Tuning a nanobody against Autophagy-related protein 8A

This site on Autophagy-related protein 8A mixes greasy patches and an exposed strand edge with charged and polar side chains. A binder has to cover the nonpolar surface while compensating the polar groups that it takes away from water.

Target sequence: MARTSFKLEHPLERRQAESARIREKYSDRIPVIVEKADKTDVPEIDKKKYLVPADLTVGQFVYVVRKRIKLSPEKAIFVFVKNTLPPTASLMSAIYEENKDEDGFLYMTYSGENTFGSA

Starting nanobody: EVQLLESGGGEVQPGGSLRLSCAASGSGFSSAVMSWYRQAPGKQREWVSTITSDGSTFYAESVKGRFTISRDNAKNTLYLQMSSLRAEDTAVYYCARLSVGSSDWSLLTYYWGQGTLVTVKP

This is the structural model for those sequences.
């Protein structure tokens, strides 16, 4: 499977239209795009697109992501927003309001390393 | 249809203990991620604790060492053992079940109970 970013696959106008459509249909959800960081050996996620409740914590969402990539229990996963680890007790709604993209999605990146961009 | 019913709330003195229960109906309890949330008057609902389907437990810092989450999959019941209770633990406590739908978008949904009131009297 070729590694592609959601933004590279979809022009801005289409991403904006999709986020508007999905937020109208699921007005009580936050649309999140989850992608693997470039330089990590953790597995690719098979589902990138999530609609999460506003009062879900970051830590609970990280657990969902961990289960989707089927990571062994002894291995760590780190999920970043704009190259920063959000606090695990923060609500996804708070993260969304401060970090949403111009297209209306929240982008999160996962890595096996706790420092984004580290080699 | 998932239904969640909390019980075990009541009045207690500071330093006291209570055990909350959440009876779940419907299938799939043993594979579900279950949580407790609470809401004090005038405050936003806050996460308290989570137990995963494989039994891993997680706690908010404010309750670590005082609260213990557990589950009994044979009885489809979630528990919260609360000890060393403080005035700031006064809140309505909610049982929550996380569901993950399968579609083009993975839809995460909380199913909530109606809540049970815990009052820690000064």

Residues are numbered sequentially along each chain, not by an antibody scheme. All structures here are predicted, and every outcome comes from comparing computed interfaces, not from measurement. Each design alters the current lead, the best design so far, which at first is the starting nanobody.

1. Binder L98, in the CDR3 loop, rests against target L56. Does predicted binding rise after L to P at position 98? Result: No, it falls sharply, and the change is dropped. The variant has no reliable modelled placement, so its contacts are unknown. Proline restricts the backbone and lacks an amide hydrogen, so it may distort the base of the loop.

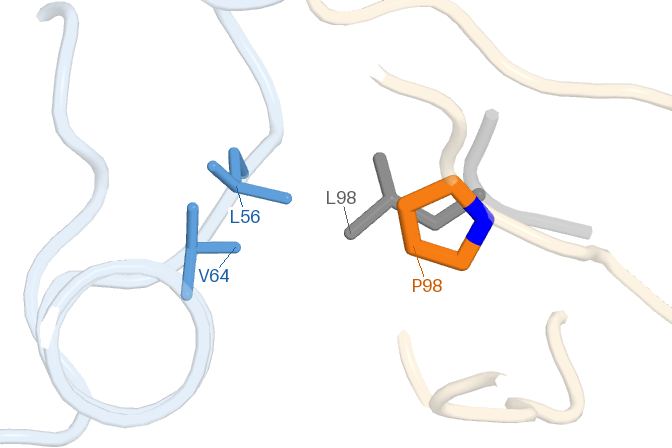
L to P at position 98, with the old side chain in gray, the new one in orange, and target L56 and V64 in blue. These views use one predicted model apiece and draw its polar contacts as dashes; the discussion ignores those that don't recur across predictions.

2. Binder W105, in CDR3, hydrogen bonds to target E18 and sits among target I22, P31, I33, K49, Y50, L51 and F105. Does W to R at position 105 make this a better binder in the prediction? Result: No, a far worse one, so tryptophan stays. The complex cannot be modelled with confidence. Arginine probably suits this largely nonpolar pocket poorly, since it replaces an aromatic ring with a charge that is costly to bury.

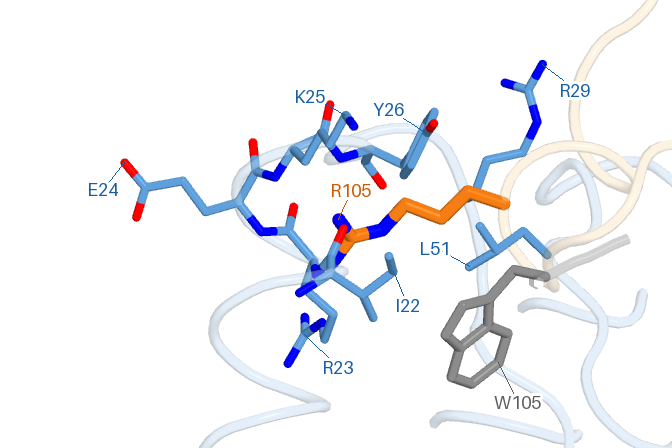
W to R at position 105, laid onto the earlier design's pose, with target residues including I22, Y26, R29 and L51.

3. Binder D104, in CDR3, forms a salt bridge with target K49 but also lies near the negative target E18. Would D to F at position 104 leave predicted binding any different from that of the current lead? Result: No, essentially no different, and aspartate remains. The phenylalanine only grazes K49. An attraction and a repulsion disappear together and may cancel, or perhaps neither matters much.

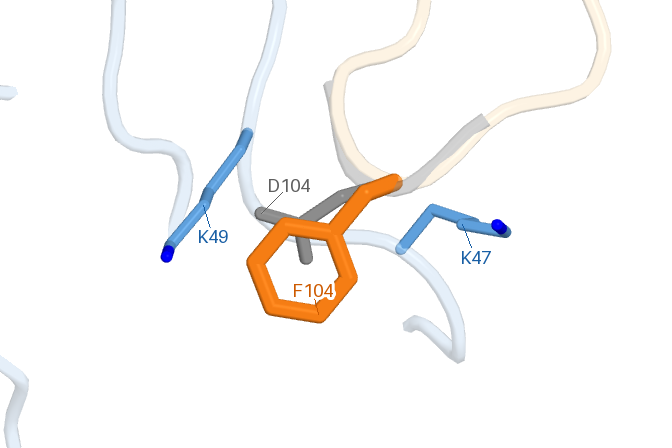
D to F at position 104, with target K47 and K49.

4. Binder L108, in CDR3, hydrogen bonds through its backbone to target R29 and L51, while its side chain meets target V52, F61 and V64. With L to W at position 108, would modelled binding be weaker or stronger? Result: Weaker, most likely, so leucine is kept. No trustworthy arrangement of the two chains emerges. The double ring may be too bulky for this hydrophobic pocket.

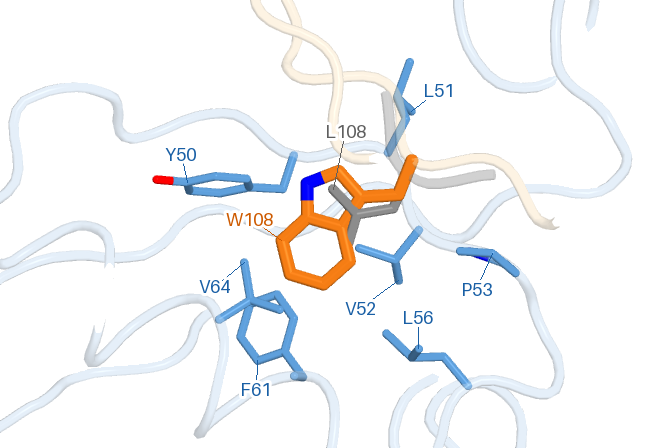
L to W at position 108, with target residues including V52, L56, F61 and V64.

5. Binder Y110, in CDR3, lies against target P53 and L56 and hydrogen bonds to target Q60. Rank Y to F at position 110 against the current lead: which is predicted to bind more strongly? Result: The variant appears far stronger and becomes the current lead. Phenylalanine gives up the Q60 bond, keeps P53 and L56, and adds packing against target D55. Elsewhere, binder W47 gains contact with target A89. The tyrosine hydroxyl may cost more to accommodate than its hydrogen bond repays, so that the plain ring settles better.

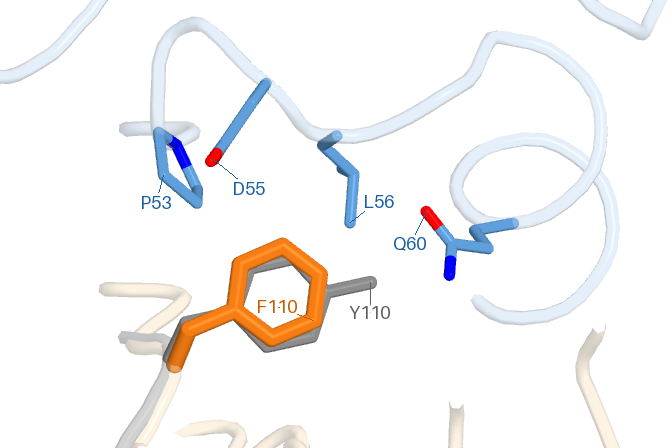
Y to F at position 110, with target P53, D55, L56 and Q60.

6. Binder T109, in CDR3, hydrogen bonds to target R29. How does T to R at position 109 change predicted affinity? Result: It probably lowers it, and threonine stays. The hydrogen bond is gone, the new arginine sits close to R29, and binder W112 loses contact with target D55. Repulsion between the two positive side chains is the likely cause.

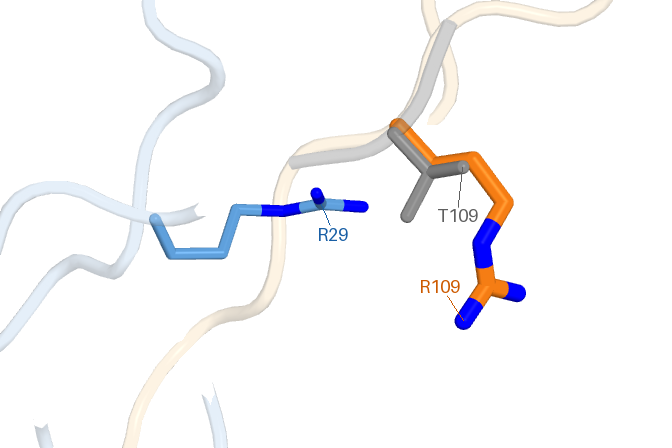
T to R at position 109, with target R29.

7. The current lead therefore still has T109 bonded to target R29. Does computed binding rise after T to W at position 109? Result: No, it stays flat, and the change is not kept. Tryptophan merely brushes target R29 and P53. The hydrogen bond and the binder's W112 contact are lost here too, which suggests that the penalty in design 6 comes mainly from charge.

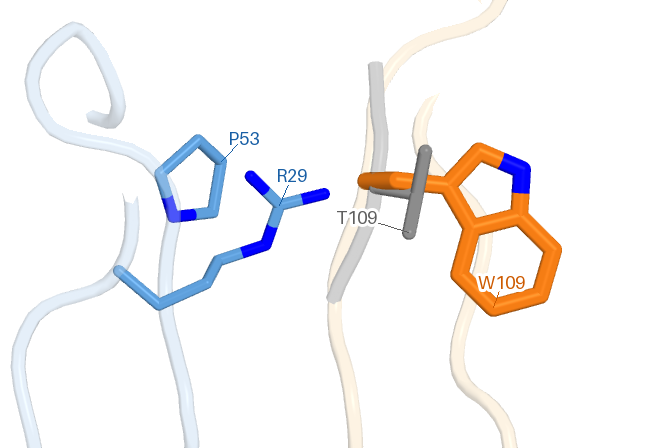
T to W at position 109, with target R29 and P53.

8. Binder D104 still pairs with target K49. Does D to Q at position 104 make for a better predicted binder? Result: No, it is no different, so aspartate stays. Glutamine hardly reaches K49, binder W105 loses its bond to target E18, and binder W112 loses target D55. With two uncharged replacements tolerated, the salt bridge seems to add little, perhaps because water competes for both partners.

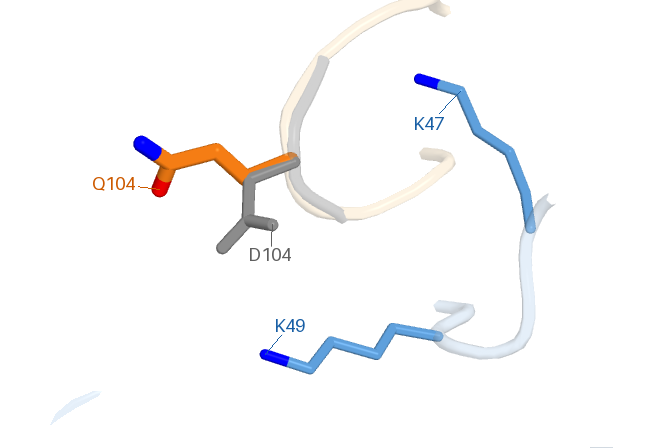
D to Q at position 104, with target K47 and K49.

9. Binder S106, in CDR3, pairs its backbone with those of target K49 and L51 and touches target Y50. Would S to I at position 106 leave the nanobody binding any differently in the model? Result: Yes, it is predicted to bind more strongly, and this design becomes the current lead. Isoleucine keeps those contacts and also reaches target K47 and R68, although binder S103 loses a backbone hydrogen bond to K47. Its branched side chain favors an extended backbone and may better cover the Y50 ring and the hydrocarbon stems of the basic residues.

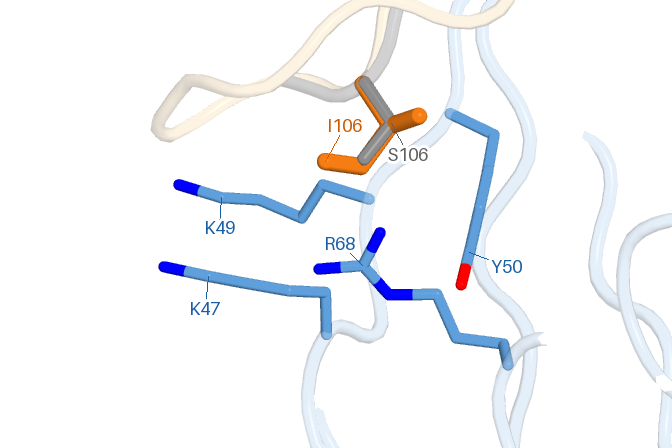
S to I at position 106, with target K47, K49, Y50 and R68.

10. Binder D54, in CDR2, makes only glancing contact with target Y63. With D to S at position 54, would expected binding be weaker or stronger? Result: Probably neither; the predictions are roughly equal, and aspartate is retained. Serine has just as little contact with Y63, and binder W105 loses its packing against target I33. Position 54 seems too peripheral for this change to matter.

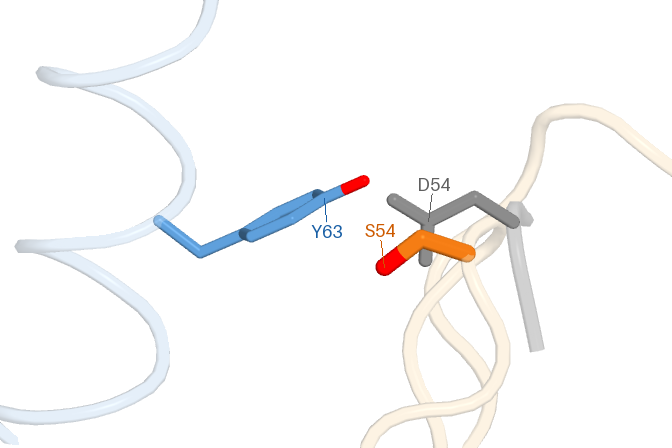
D to S at position 54, with target Y63.

11. Binder I106 touches target K47, Y50 and R68, with backbone bonds to target K49 and L51. Set I to L at position 106 against the current lead: which is modelled to bind more strongly? Result: The current lead is predicted to, so isoleucine stays. Leucine has all the same partners, so the contacts do not explain the loss. One possibility is that branching next to the backbone, which leucine lacks, helps hold the strand shape.

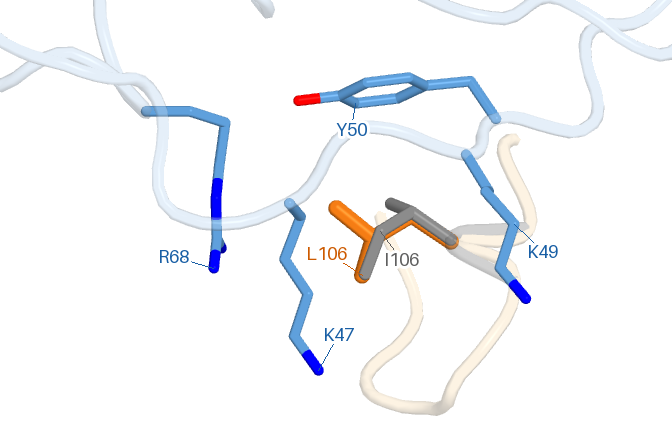
I to L at position 106, with target K47, K49, Y50 and R68.

12. Binder T52, in CDR2, leans on target Y63. How does T to Y at position 52 change computed affinity? Result: It probably raises it, and the design takes over as the current lead. Tyrosine keeps the Y63 contact, lies against target Q60 and hydrogen bonds to the Q60 backbone. The larger ring probably covers more of this helix while bringing its hydroxyl within reach of a partner.

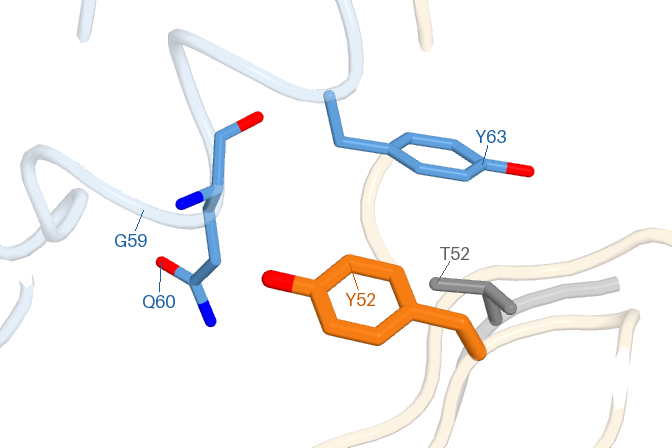
T to Y at position 52, with target G59, Q60 and Y63.

13. Binder L108 now contacts target V52 and V64 and retains its backbone bonds to target R29 and L51. Does predicted binding rise after L to M at position 108? Result: No, it stays level, and leucine remains. Methionine preserves these interactions and adds target L56 and F61. A flexible nonpolar chain appears to fit, but the cost of ordering it may offset the extra contact.

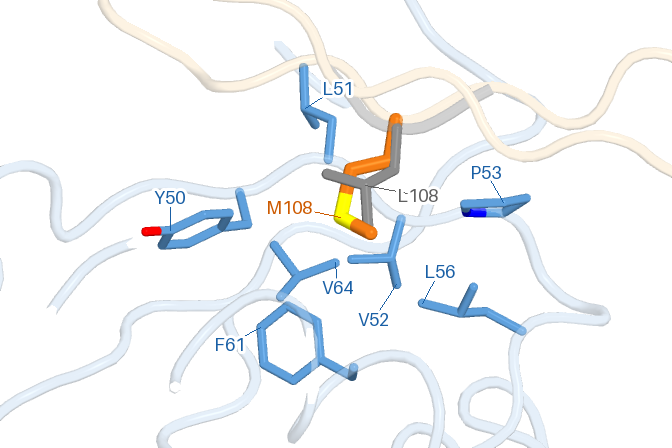
L to M at position 108, with target residues including V52, L56, F61 and V64.

14. Binder S103, in CDR3, now only skims target K47. Does S to D at position 103 make this a better binder in the model? Result: No, it is predicted to be no different, and serine stays. Aspartate also scarcely meets K47 and forms no salt bridge. An opposite charge probably offers little unless it is held near its partner.

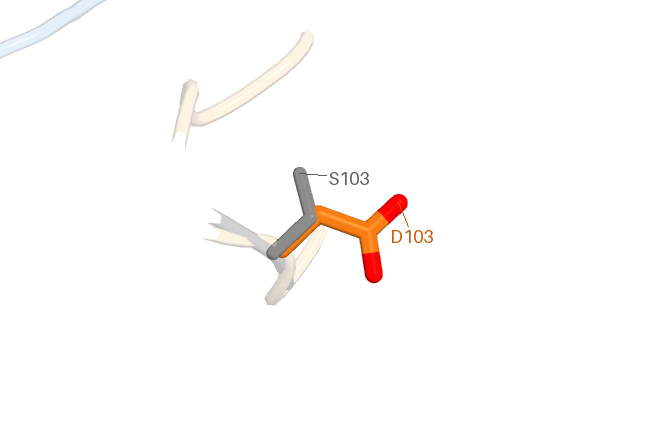
S to D at position 103, with no target residue close enough to be drawn.

15. Binder F110 lies across target P53, D55 and L56. Would F to D at position 110 leave predicted binding any different? Result: Yes, it is expected to be far weaker, so phenylalanine is kept. Aspartate retains only P53, while binder L108 picks up target P53 and F61. The loss probably reflects the missing nonpolar cover, made worse by bringing a negative charge toward D55.

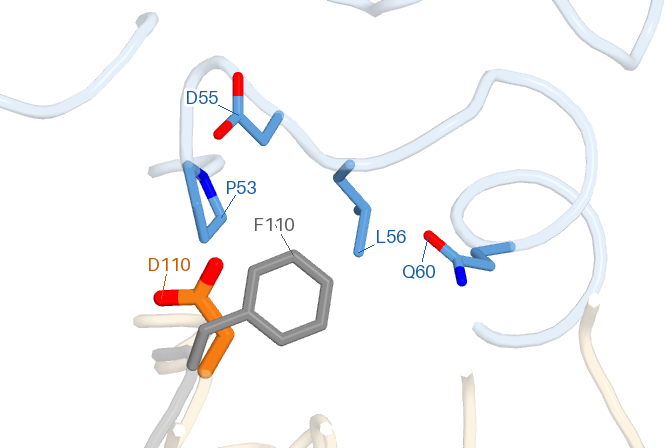
F to D at position 110, with target P53, D55, L56 and Q60.

16. Binder W105 still bonds to target E18 and fills the pocket described in design 2. With W to Y at position 105, would modelled binding be weaker or stronger? Result: Probably neither; the two are predicted to be about equal, and tryptophan stays. Tyrosine keeps the E18 bond and the pocket contacts apart from target P31 and I33. Binder I106 regains target R68, while binder Y52 loses its bond to target Q60 and binder V100 loses target V64. A smaller aromatic ring with a hydrogen bond donor appears to be enough here.

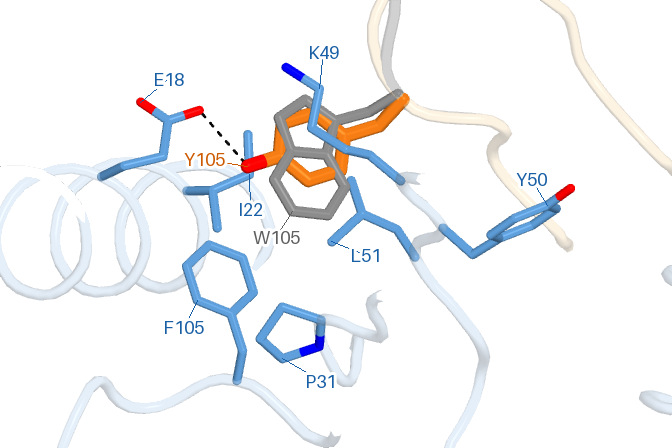
W to Y at position 105, with target residues including E18, I22, L51 and F105.

The best design overall is design 12, which carries Y to F at position 110, S to I at position 106 and T to Y at position 52. It is predicted to bind far more strongly than the starting nanobody, and its interface is modelled with confidence.

Final sequence: EVQLLESGGGEVQPGGSLRLSCAASGSGFSSAVMSWYRQAPGKQREWVSTIYSDGSTFYAESVKGRFTISRDNAKNTLYLQMSSLRAEDTAVYYCARLSVGSSDWILLTFYWGQGTLVTVKP

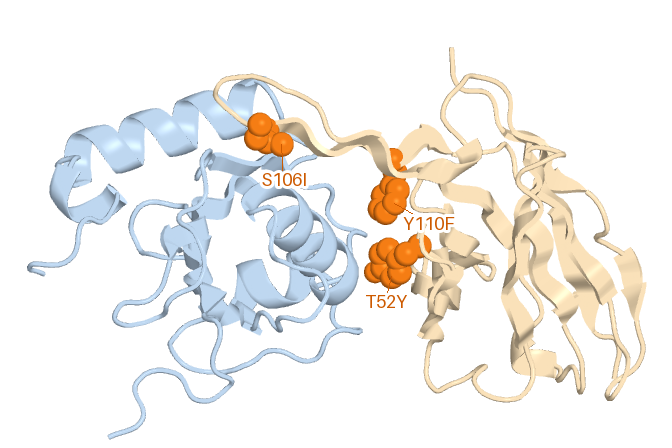
The whole final complex, with the target in pale blue, the binder in pale orange and the side chains that differ from the start as orange spheres.

The predictions favor a CDR3 that pairs with the target's strand through the backbone of binder positions 106 and 108 and fills the nonpolar pockets alongside. They favor tryptophan or tyrosine at 105, isoleucine over serine or leucine at 106, leucine or methionine at 108, and phenylalanine at 110. In CDR2, they favor tyrosine at 52, against target Q60 and Y63. Binder S35, Y37 and T50 also bond to target Q60, and binder R45 pairs with target D55, though no design tests these residues.

The changes tried at binder positions 54, 103 and 104 make little predicted difference. The ones the predictions advise against are proline at 98, arginine in the pocket at 105, a bulky ring at 108, a positive charge at 109 beside target R29, and a tyrosine hydroxyl or an acidic side chain at 110.